# Side-chain changes in a minibinder against Dtox_1218

The starting design was a 65-residue minibinder, made of one strand followed by a group of helices, directed at the UPF0102 protein Dtox_1218 from Eubacteriales.

Target sequence: MTVKKQLLGRLGESVAARYLYSKGFIIIHQNFRCRLGEIDIIAREKGVTVFVEVRSRCGSSYGLPQESVVIKKQVKLRKLAQYYIARYALTGDFRFDVVAVMFEQDNSIKLIEHFRNAF

Starting binder sequence: DVTVERKEFDPKASAEIAFDFLLQLRYEEIPKDFSPEERKEVAEFMKEIARLARKNGMAFLLAVQ

Predicted starting complex, target first:
Amino acid sequence: MTVKKQLLGRLGESVAARYLYSKGFIIIHQNFRCRLGEIDIIAREKGVTVFVEVRSRCGSSYGLPQESVVIKKQVKLRKLAQYYIARYALTGDFRFDVVAVMFEQDNSIKLIEHFRNAF
Amino acid sequence: DVTVERKEFDPKASAEIAFDFLLQLRYEEIPKDFSPEERKEVAEFMKEIARLARKNGMAFLLAVQ
Repeated sequence: MTVKKQLLGRLGESVAARYLYSKGFIIIHQNFRCRLGEIDIIAREKGVTVFVEVRSRCGSSYGLPQESVVIKKQVKLRKLAQYYIARYALTGDFRFDVVAVMFEQDNSIKLIEHFRNAF
Repeated sequence: DVTVERKEFDPKASAEIAFDFLLQLRYEEIPKDFSPEERKEVAEFMKEIARLARKNGMAFLLAVQ
């Protein structure tokens, strides 16, 4: 992965966090990392802990983000969430969301799609 | 159930977010072990974002051209 692609991914995660904040989410962690991998955003909405996968795209094609998150990634994210829940002794309800950020070729933001309960 | 919310961004709002990110990147130190090619990629990305900000009327002085 090139540095430019990494920077675009970071921009997408910042966009997603600001979007969720504007919708009343409380952002708990961004880029949580452990030996199992990483979680893009961990947030709370109305007492529910939400694990968020951010997908960044450049171009004009639309996809269904929940369908484009490969099953391997979904399984890995569930394992990461279990680790996080145990590590911080969290209780209550949990869910997984996807936020898709679409950029124009000039790196401006065209569209954001937020899929609640994506998997 | 899966629910979907969609938001289209206007050019000014998009530029404001990108500009805030540019300021964050300028605050961060570039890792000393970045290759010359990697440093060039960062500089070009910063120039692209600065160009976007200027195109949308954000008249700030930037070190990156």

All structures and binding outcomes here are computed predictions, with no experimental affinity data behind them.

The binder's strand paired with the target's strand through backbone hydrogen bonds, from binder Thr3, Glu5, Lys7 and Phe9 to target Arg116, His114, Ile112 and Lys110, respectively. The binder's first helix lay against target Arg10, Leu11, Arg18 and Ile109, while its third helix met target Val3, Lys4, Leu7, Asn107 and Ser108.

Each trial changed the template, meaning the best design so far, and was compared with it.

## Trial 1: F9Y/F21W

F9Y/F21W was predicted to stabilize the complex with the target. On the binder's strand, Tyr9 kept the phenylalanine's packing against target Ile109 and Ile112 and its backbone bond to Lys110. In the first helix, Phe21 had rested on target Arg10 and Leu11, and Trp21 also reached Leu7 and Ser14.

Binder Phe45 gained contact with target Lys4 and Asn107, while binder Glu41 lost a hydrogen bond to the Lys4 backbone. The broader tryptophan ring plausibly covered the target helix better, although neither change was tested alone. Both entered the template.

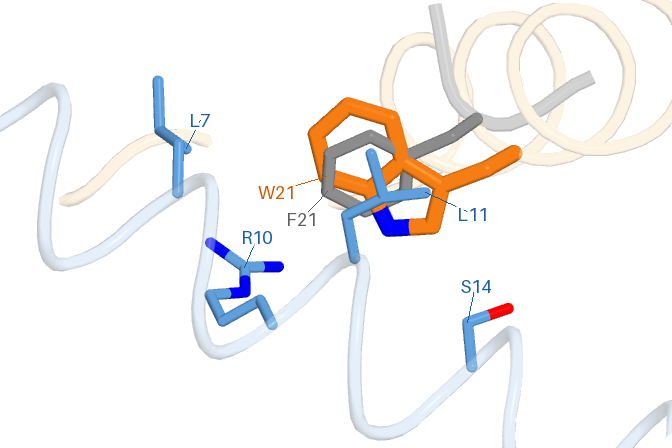
F21W beside target Leu7, Arg10, Leu11 and Ser14, with the old side chain gray, the new one orange and target residues blue. Only one of the repeated predictions is pictured each time, with dashes for its possible hydrogen bonds; the text follows the consensus of the predictions, so the two can differ.

## Trial 2: D20P/F34L

D20P/F34L left the design a far weaker predicted binder. Binder Asp20 had formed a salt bridge with target Arg18, and loop residue Phe34 had touched target Val3. The variant could not be placed reliably. Proline lacks a backbone NH and may have distorted the first helix, though Leu34 could have contributed. The template stayed.

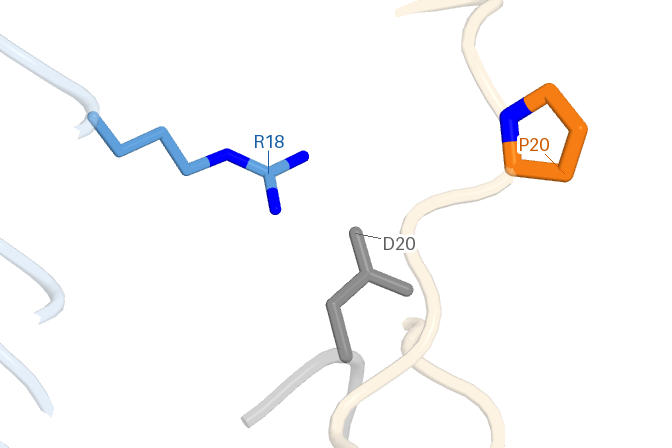
D20P near target Arg18, with the variant laid onto the earlier design's pose.

## Trial 3: E8R/F45P

For E8R/F45P, the prediction was sharply reduced binding. Binder Glu8 had only grazed target Lys110 and Leu111, but Phe45, in the third helix, had lain against target Lys4, Leu7, Leu8 and Asn107. No dependable binding mode emerged. Removing that ring while putting proline into a helix seemed the likelier cause, and the pair was dropped.

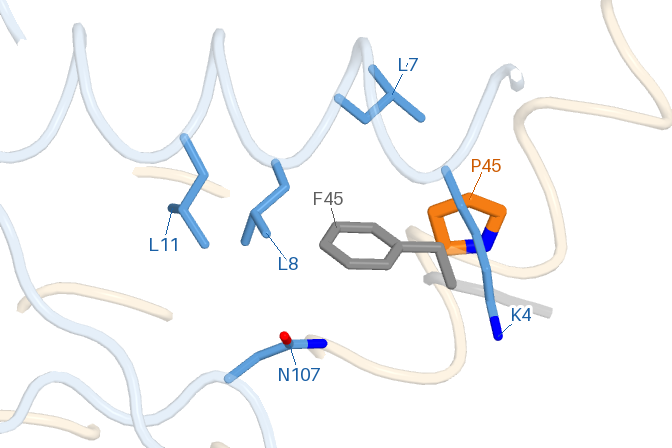
F45P with target Lys4, Leu7, Leu8, Leu11 and Asn107.

## Trial 4: A18V

A18V stabilized the modelled complex. Ala18, in the binder's first helix, had scarcely reached target Leu11, whereas valine packed against both Leu11 and Ile109. Its extra methyl groups probably filled a small hydrophobic gap, outweighing a lost contact between binder Ser14 and target Ser108. This single change was carried forward.

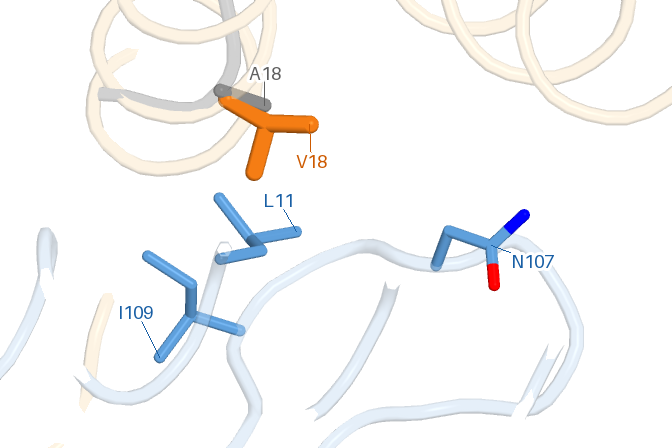
A18V with target Leu11, Asn107 and Ile109.

## Trial 5: E8V

E8V left the design about as good a predicted binder as the template. Like glutamate, valine at this strand position merely brushed target Lys110 and Leu111, suggesting that the charge had contributed little. Glu8 stayed.

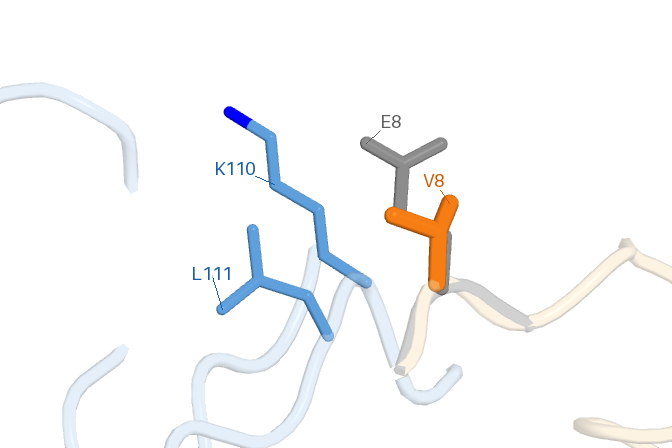
E8V beside target Lys110 and Leu111.

## Trial 6: Y9D/I30N

With Y9D/I30N, predicted binding fell steeply. Binder Tyr9 had covered target Ile109 and Ile112, while Ile30, in the second helix, had made no consistent target contact. The variant's position was uncertain. Aspartate would suit those greasy isoleucines poorly, and Asn30 may have disturbed the binder's own packing. Neither was kept.

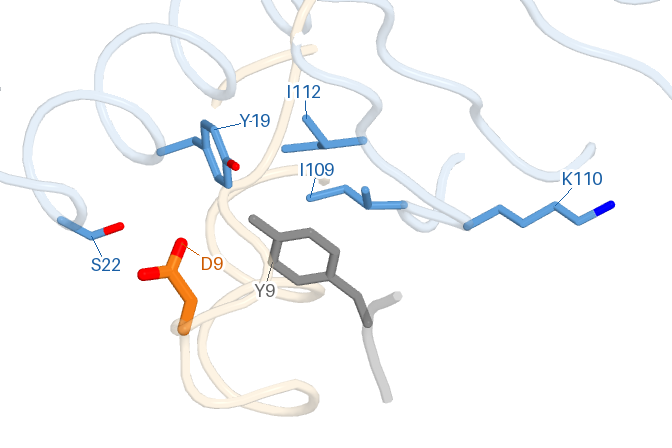
Y9D, laid onto the earlier design's pose, with target Tyr19, Ser22, Ile109, Lys110 and Ile112.

## Trial 7: K7V/D20W

K7V/D20W was predicted to destabilize the complex. Binder Val7 kept the backbone bond to target Ile112 but lost the lysine's packing on Tyr19, probably because it was too short. Binder Trp20 gave up the salt bridge to target Arg18 and found no steady partner.

Elsewhere, binder Phe45 lost target Leu8, and new contacts with target Ser14, Asn107 and Ser108 apparently did not compensate. The template was retained.

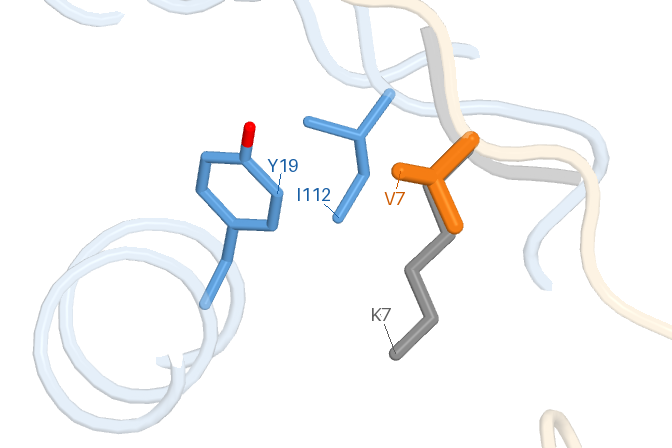
K7V beside target Tyr19 and Ile112.

## Trial 8: E8F/D20R

E8F/D20R left predicted binding strength about the same. Binder Phe8 packed on target Leu111, which glutamate had hardly reached. Binder Arg20 replaced the salt bridge with a like charge near target Arg18, and binder Trp21 lost contact with target Ser14.

Either gains and losses cancelled or the salt bridge mattered little. In both readings, the complex could do without that bridge. The pair was not adopted.

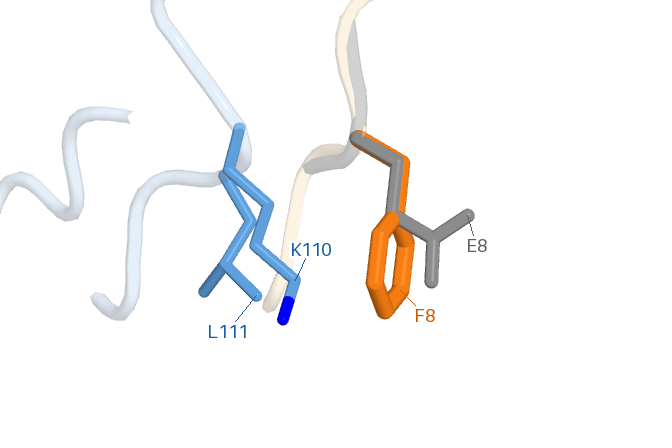
E8F beside target Lys110 and Leu111.

## Trial 9: K7R/F45I

The predicted call on K7R/F45I was much weaker binding. Binder Lys7 had leaned on target Tyr19, and Phe45 had spanned target Lys4, Leu7, Leu8 and Asn107. The variant had no trustworthy placement. Arginine preserves lysine's charge and long stem, so suspicion fell mainly on isoleucine, which lacks phenylalanine's broad face. Both were discarded.

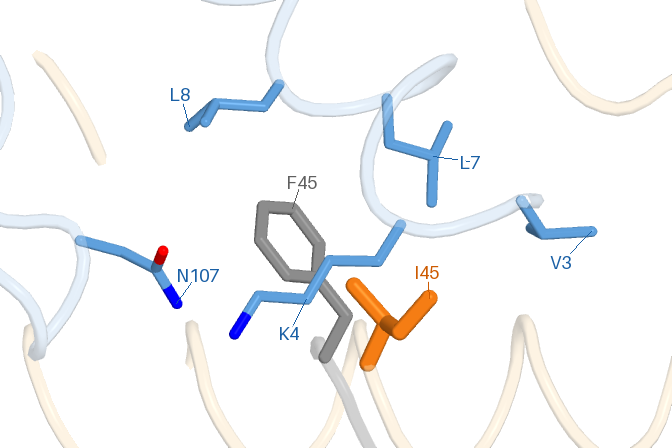
F45I with target Val3, Lys4, Leu7, Leu8 and Asn107.

## Trial 10: E5K/F45V

E5K/F45V greatly destabilized the modelled complex. On the binder's strand, Glu5 had formed a salt bridge with target Lys23, which a lysine might instead repel. Val45 offered the target helix much less surface than phenylalanine had. With no reliable structure, these explanations could not be separated, and the template stood.

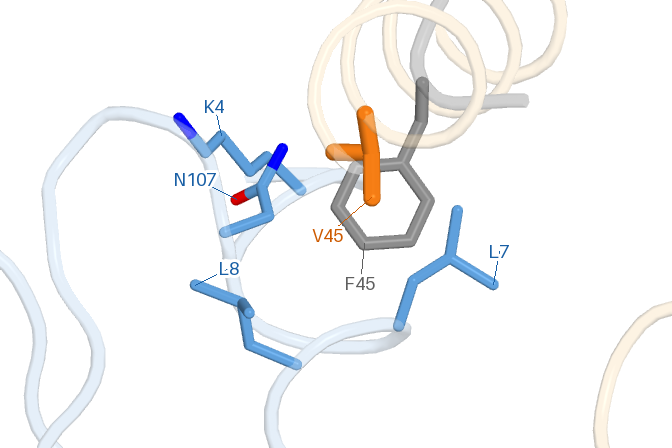
F45V, laid onto the earlier design's pose, with target Lys4, Leu7, Leu8 and Asn107.

## Trial 11: V4L/E5V

V4L/E5V made the design a much weaker binder in the prediction. Binder Val4 had packed on target Phe115, and Glu5 had paired with target Lys23 and the His114 backbone. No convincing arrangement was found. Leucine may have fitted poorly, and valine could not form the salt bridge, but the earlier contacts did not clearly explain so large a loss. Neither change was kept.

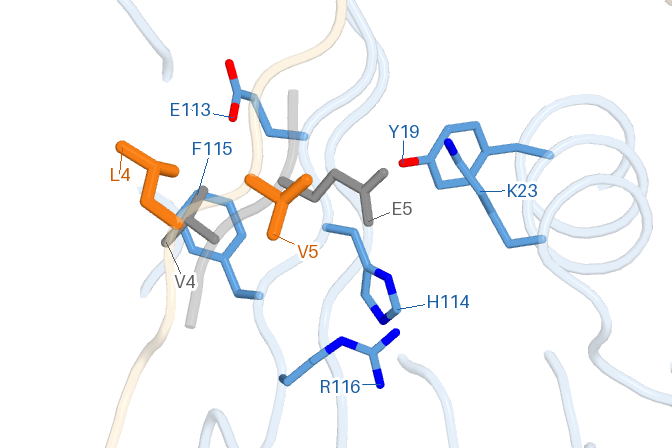
V4L/E5V with target Tyr19, Lys23, Glu113, His114, Phe115 and Arg116.

## Trial 12: R6K/F45I

R6K/F45I was expected to reduce binding severely. Binder Arg6 had packed against target Glu113 and formed a salt bridge with it, which lysine could in principle preserve. The variant again could not be placed with confidence. Losing the Phe45 ring from the target helix was the recurring suspect, though that change was never isolated. The template remained.

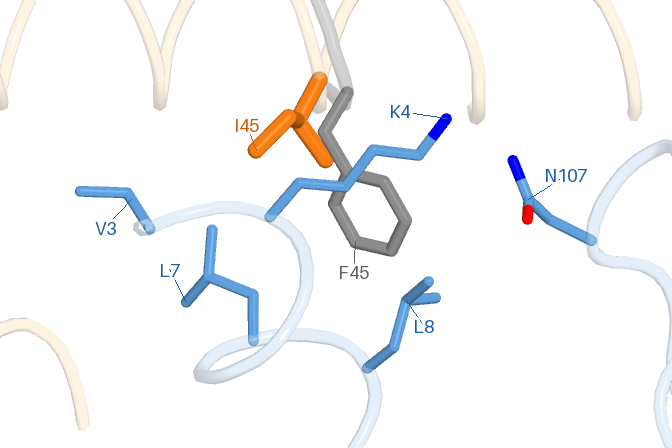
F45I among target Val3, Lys4, Leu7, Leu8 and Asn107.

## Trial 13: V18M/K55H

V18M/K55H destabilized the predicted complex. Binder Met18 kept the valine's contacts with target Leu11 and Ile109 and extended to Asn107 and Ser108. In the third helix, His55 lost the salt bridge that Lys55 had made with target Asp106, although binder Leu52 now touched that aspartate.

Methionine may have crowded the site, or the lost charge pair may have outweighed the extra packing. The pair was set aside.

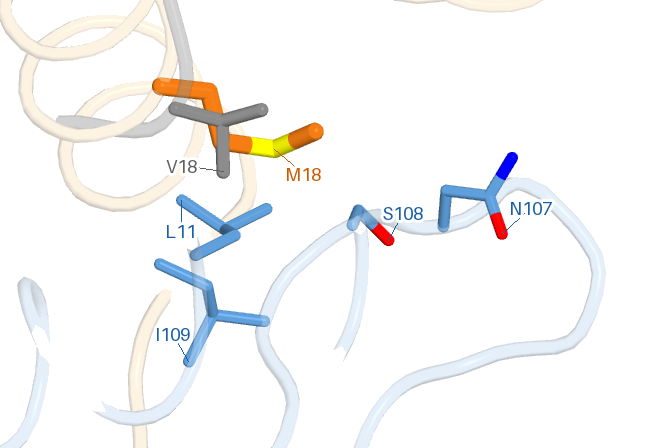
V18M with target Leu11, Asn107, Ser108 and Ile109.

## Trial 14: I30L/E48S

I30L/E48S left the design a stronger predicted binder. Binder Leu30, like the isoleucine, had no persistent target contact. In the third helix, Ser48 preserved the glutamate's hydrogen bond to target Asn107, and binder Leu52 gained packing on target Asp106.

A small, neutral serine may have let the helix settle closer to this acidic loop residue, but Leu30 could also have helped. Both joined the template.

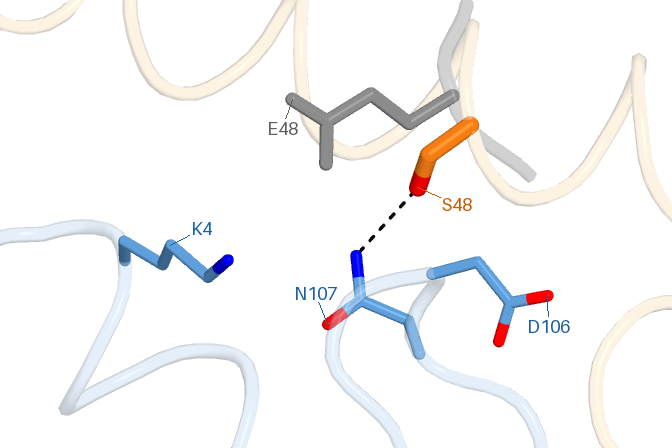
E48S with target Lys4, Asp106 and Asn107.

## Trial 15: D1Q/D33N

D1Q/D33N did essentially nothing to predicted binding. At the binder's tip, Gln1 skimmed target Arg116 and Asn117 as aspartate had, and loop position 33 had no stable target contact in either form. These peripheral charges seemed unimportant, and the template was unchanged.

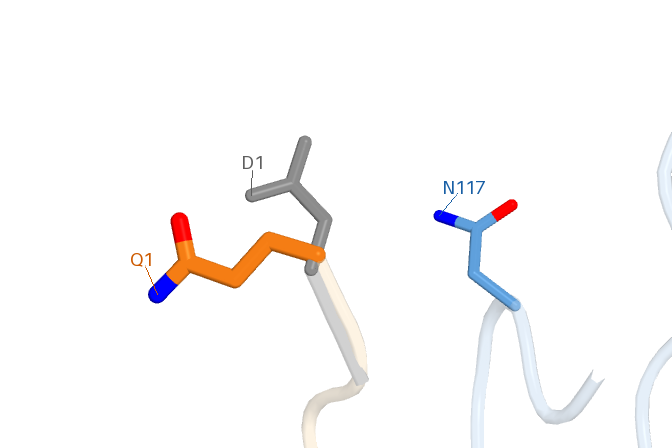
D1Q near target Asn117.

## Trial 16: E5F

E5F left the modelled complex about as stable as before. Binder Phe5 lost the salt bridge to target Lys23, kept the backbone bond to His114 and packed on Arg116. Binder Leu52 also lost contact with target Asp106.

Ring packing apparently substituted for charge pairing, so losing the bridge alone was unlikely to explain the earlier results with Lys5 and Val5. Glu5 stayed.

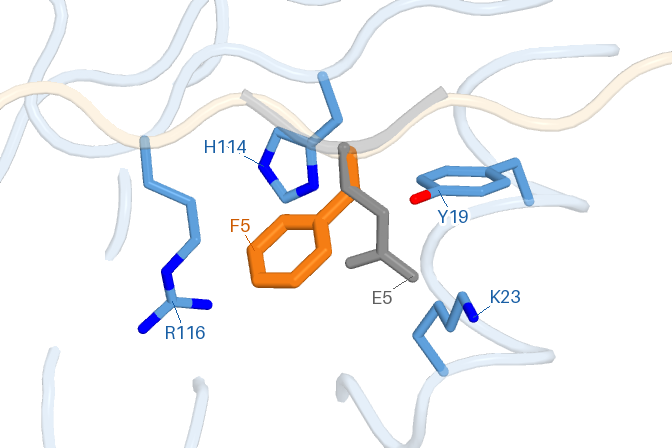
E5F with target Tyr19, Lys23, His114 and Arg116.

## Trial 17: L22V/P31V

For L22V/P31V, the prediction was enhanced binding. Neither position, in the binder's first and second helices respectively, held a steady target contact before or after, but binder Phe34 gained packing on target Gln6. The effect was probably indirect, perhaps a shift in the binder's fold, and could not be assigned to either change. Both were kept.

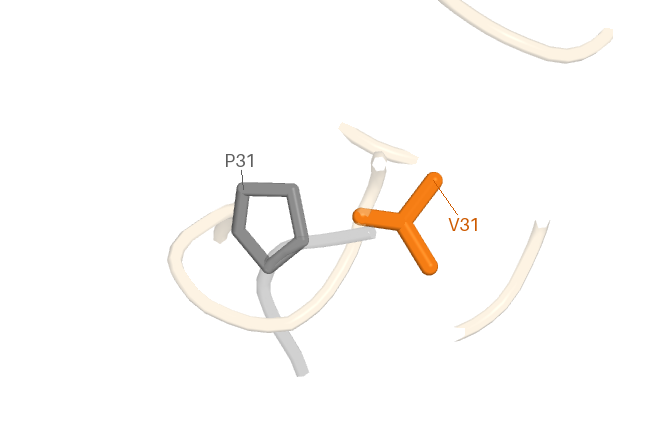
P31V, with no target residue close enough to be drawn.

## The resulting design

The best design overall carried F9Y/A18V/F21W/L22V/I30L/P31V/E48S. It was predicted to bind far better than the start, with a confidently modelled interface in which binder Leu30 and Val42 also packed on target Leu7.

Final binder sequence: DVTVERKEYDPKASAEIVFDWVLQLRYEELVKDFSPEERKEVAEFMKSIARLARKNGMAFLLAVQ

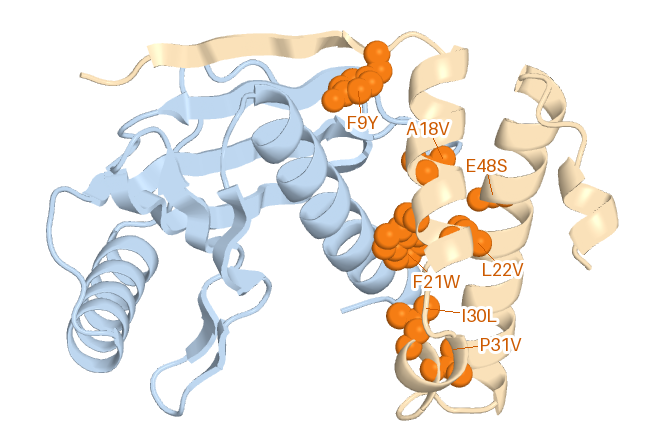
The whole final complex, with the target pale blue, the binder pale orange and side chains that differ from the start as orange spheres.

## What this target wants from a binder

The predictions favor a strand paired along target Lys110 to Arg116, with an aromatic ring at binder position 9 over target Ile109 and Ile112. The best design also kept binder Val4 on target Phe115, Arg6 on Glu113 and the long Lys7 on Tyr19. Binder position 5 accepted glutamate or phenylalanine, and positions 1, 8 and 33 tolerated change.

On the helices, the predictions favor a compact hydrophobic valine at binder position 18, between target Leu11 and Ile109, and large rings at 21 and 45 against the target helix bearing Leu7. A small hydrogen-bonding residue at binder position 48 suited target Asn107. Apart from A18V, these gains came in pairs, so individual credit is uncertain.

With the same caution, the predictions argue against replacing binder Phe45 with smaller residues, putting proline at helical positions 20 or 45, placing an acid at 9, shortening Lys7, or combining a longer residue at 18 with the loss of Lys55.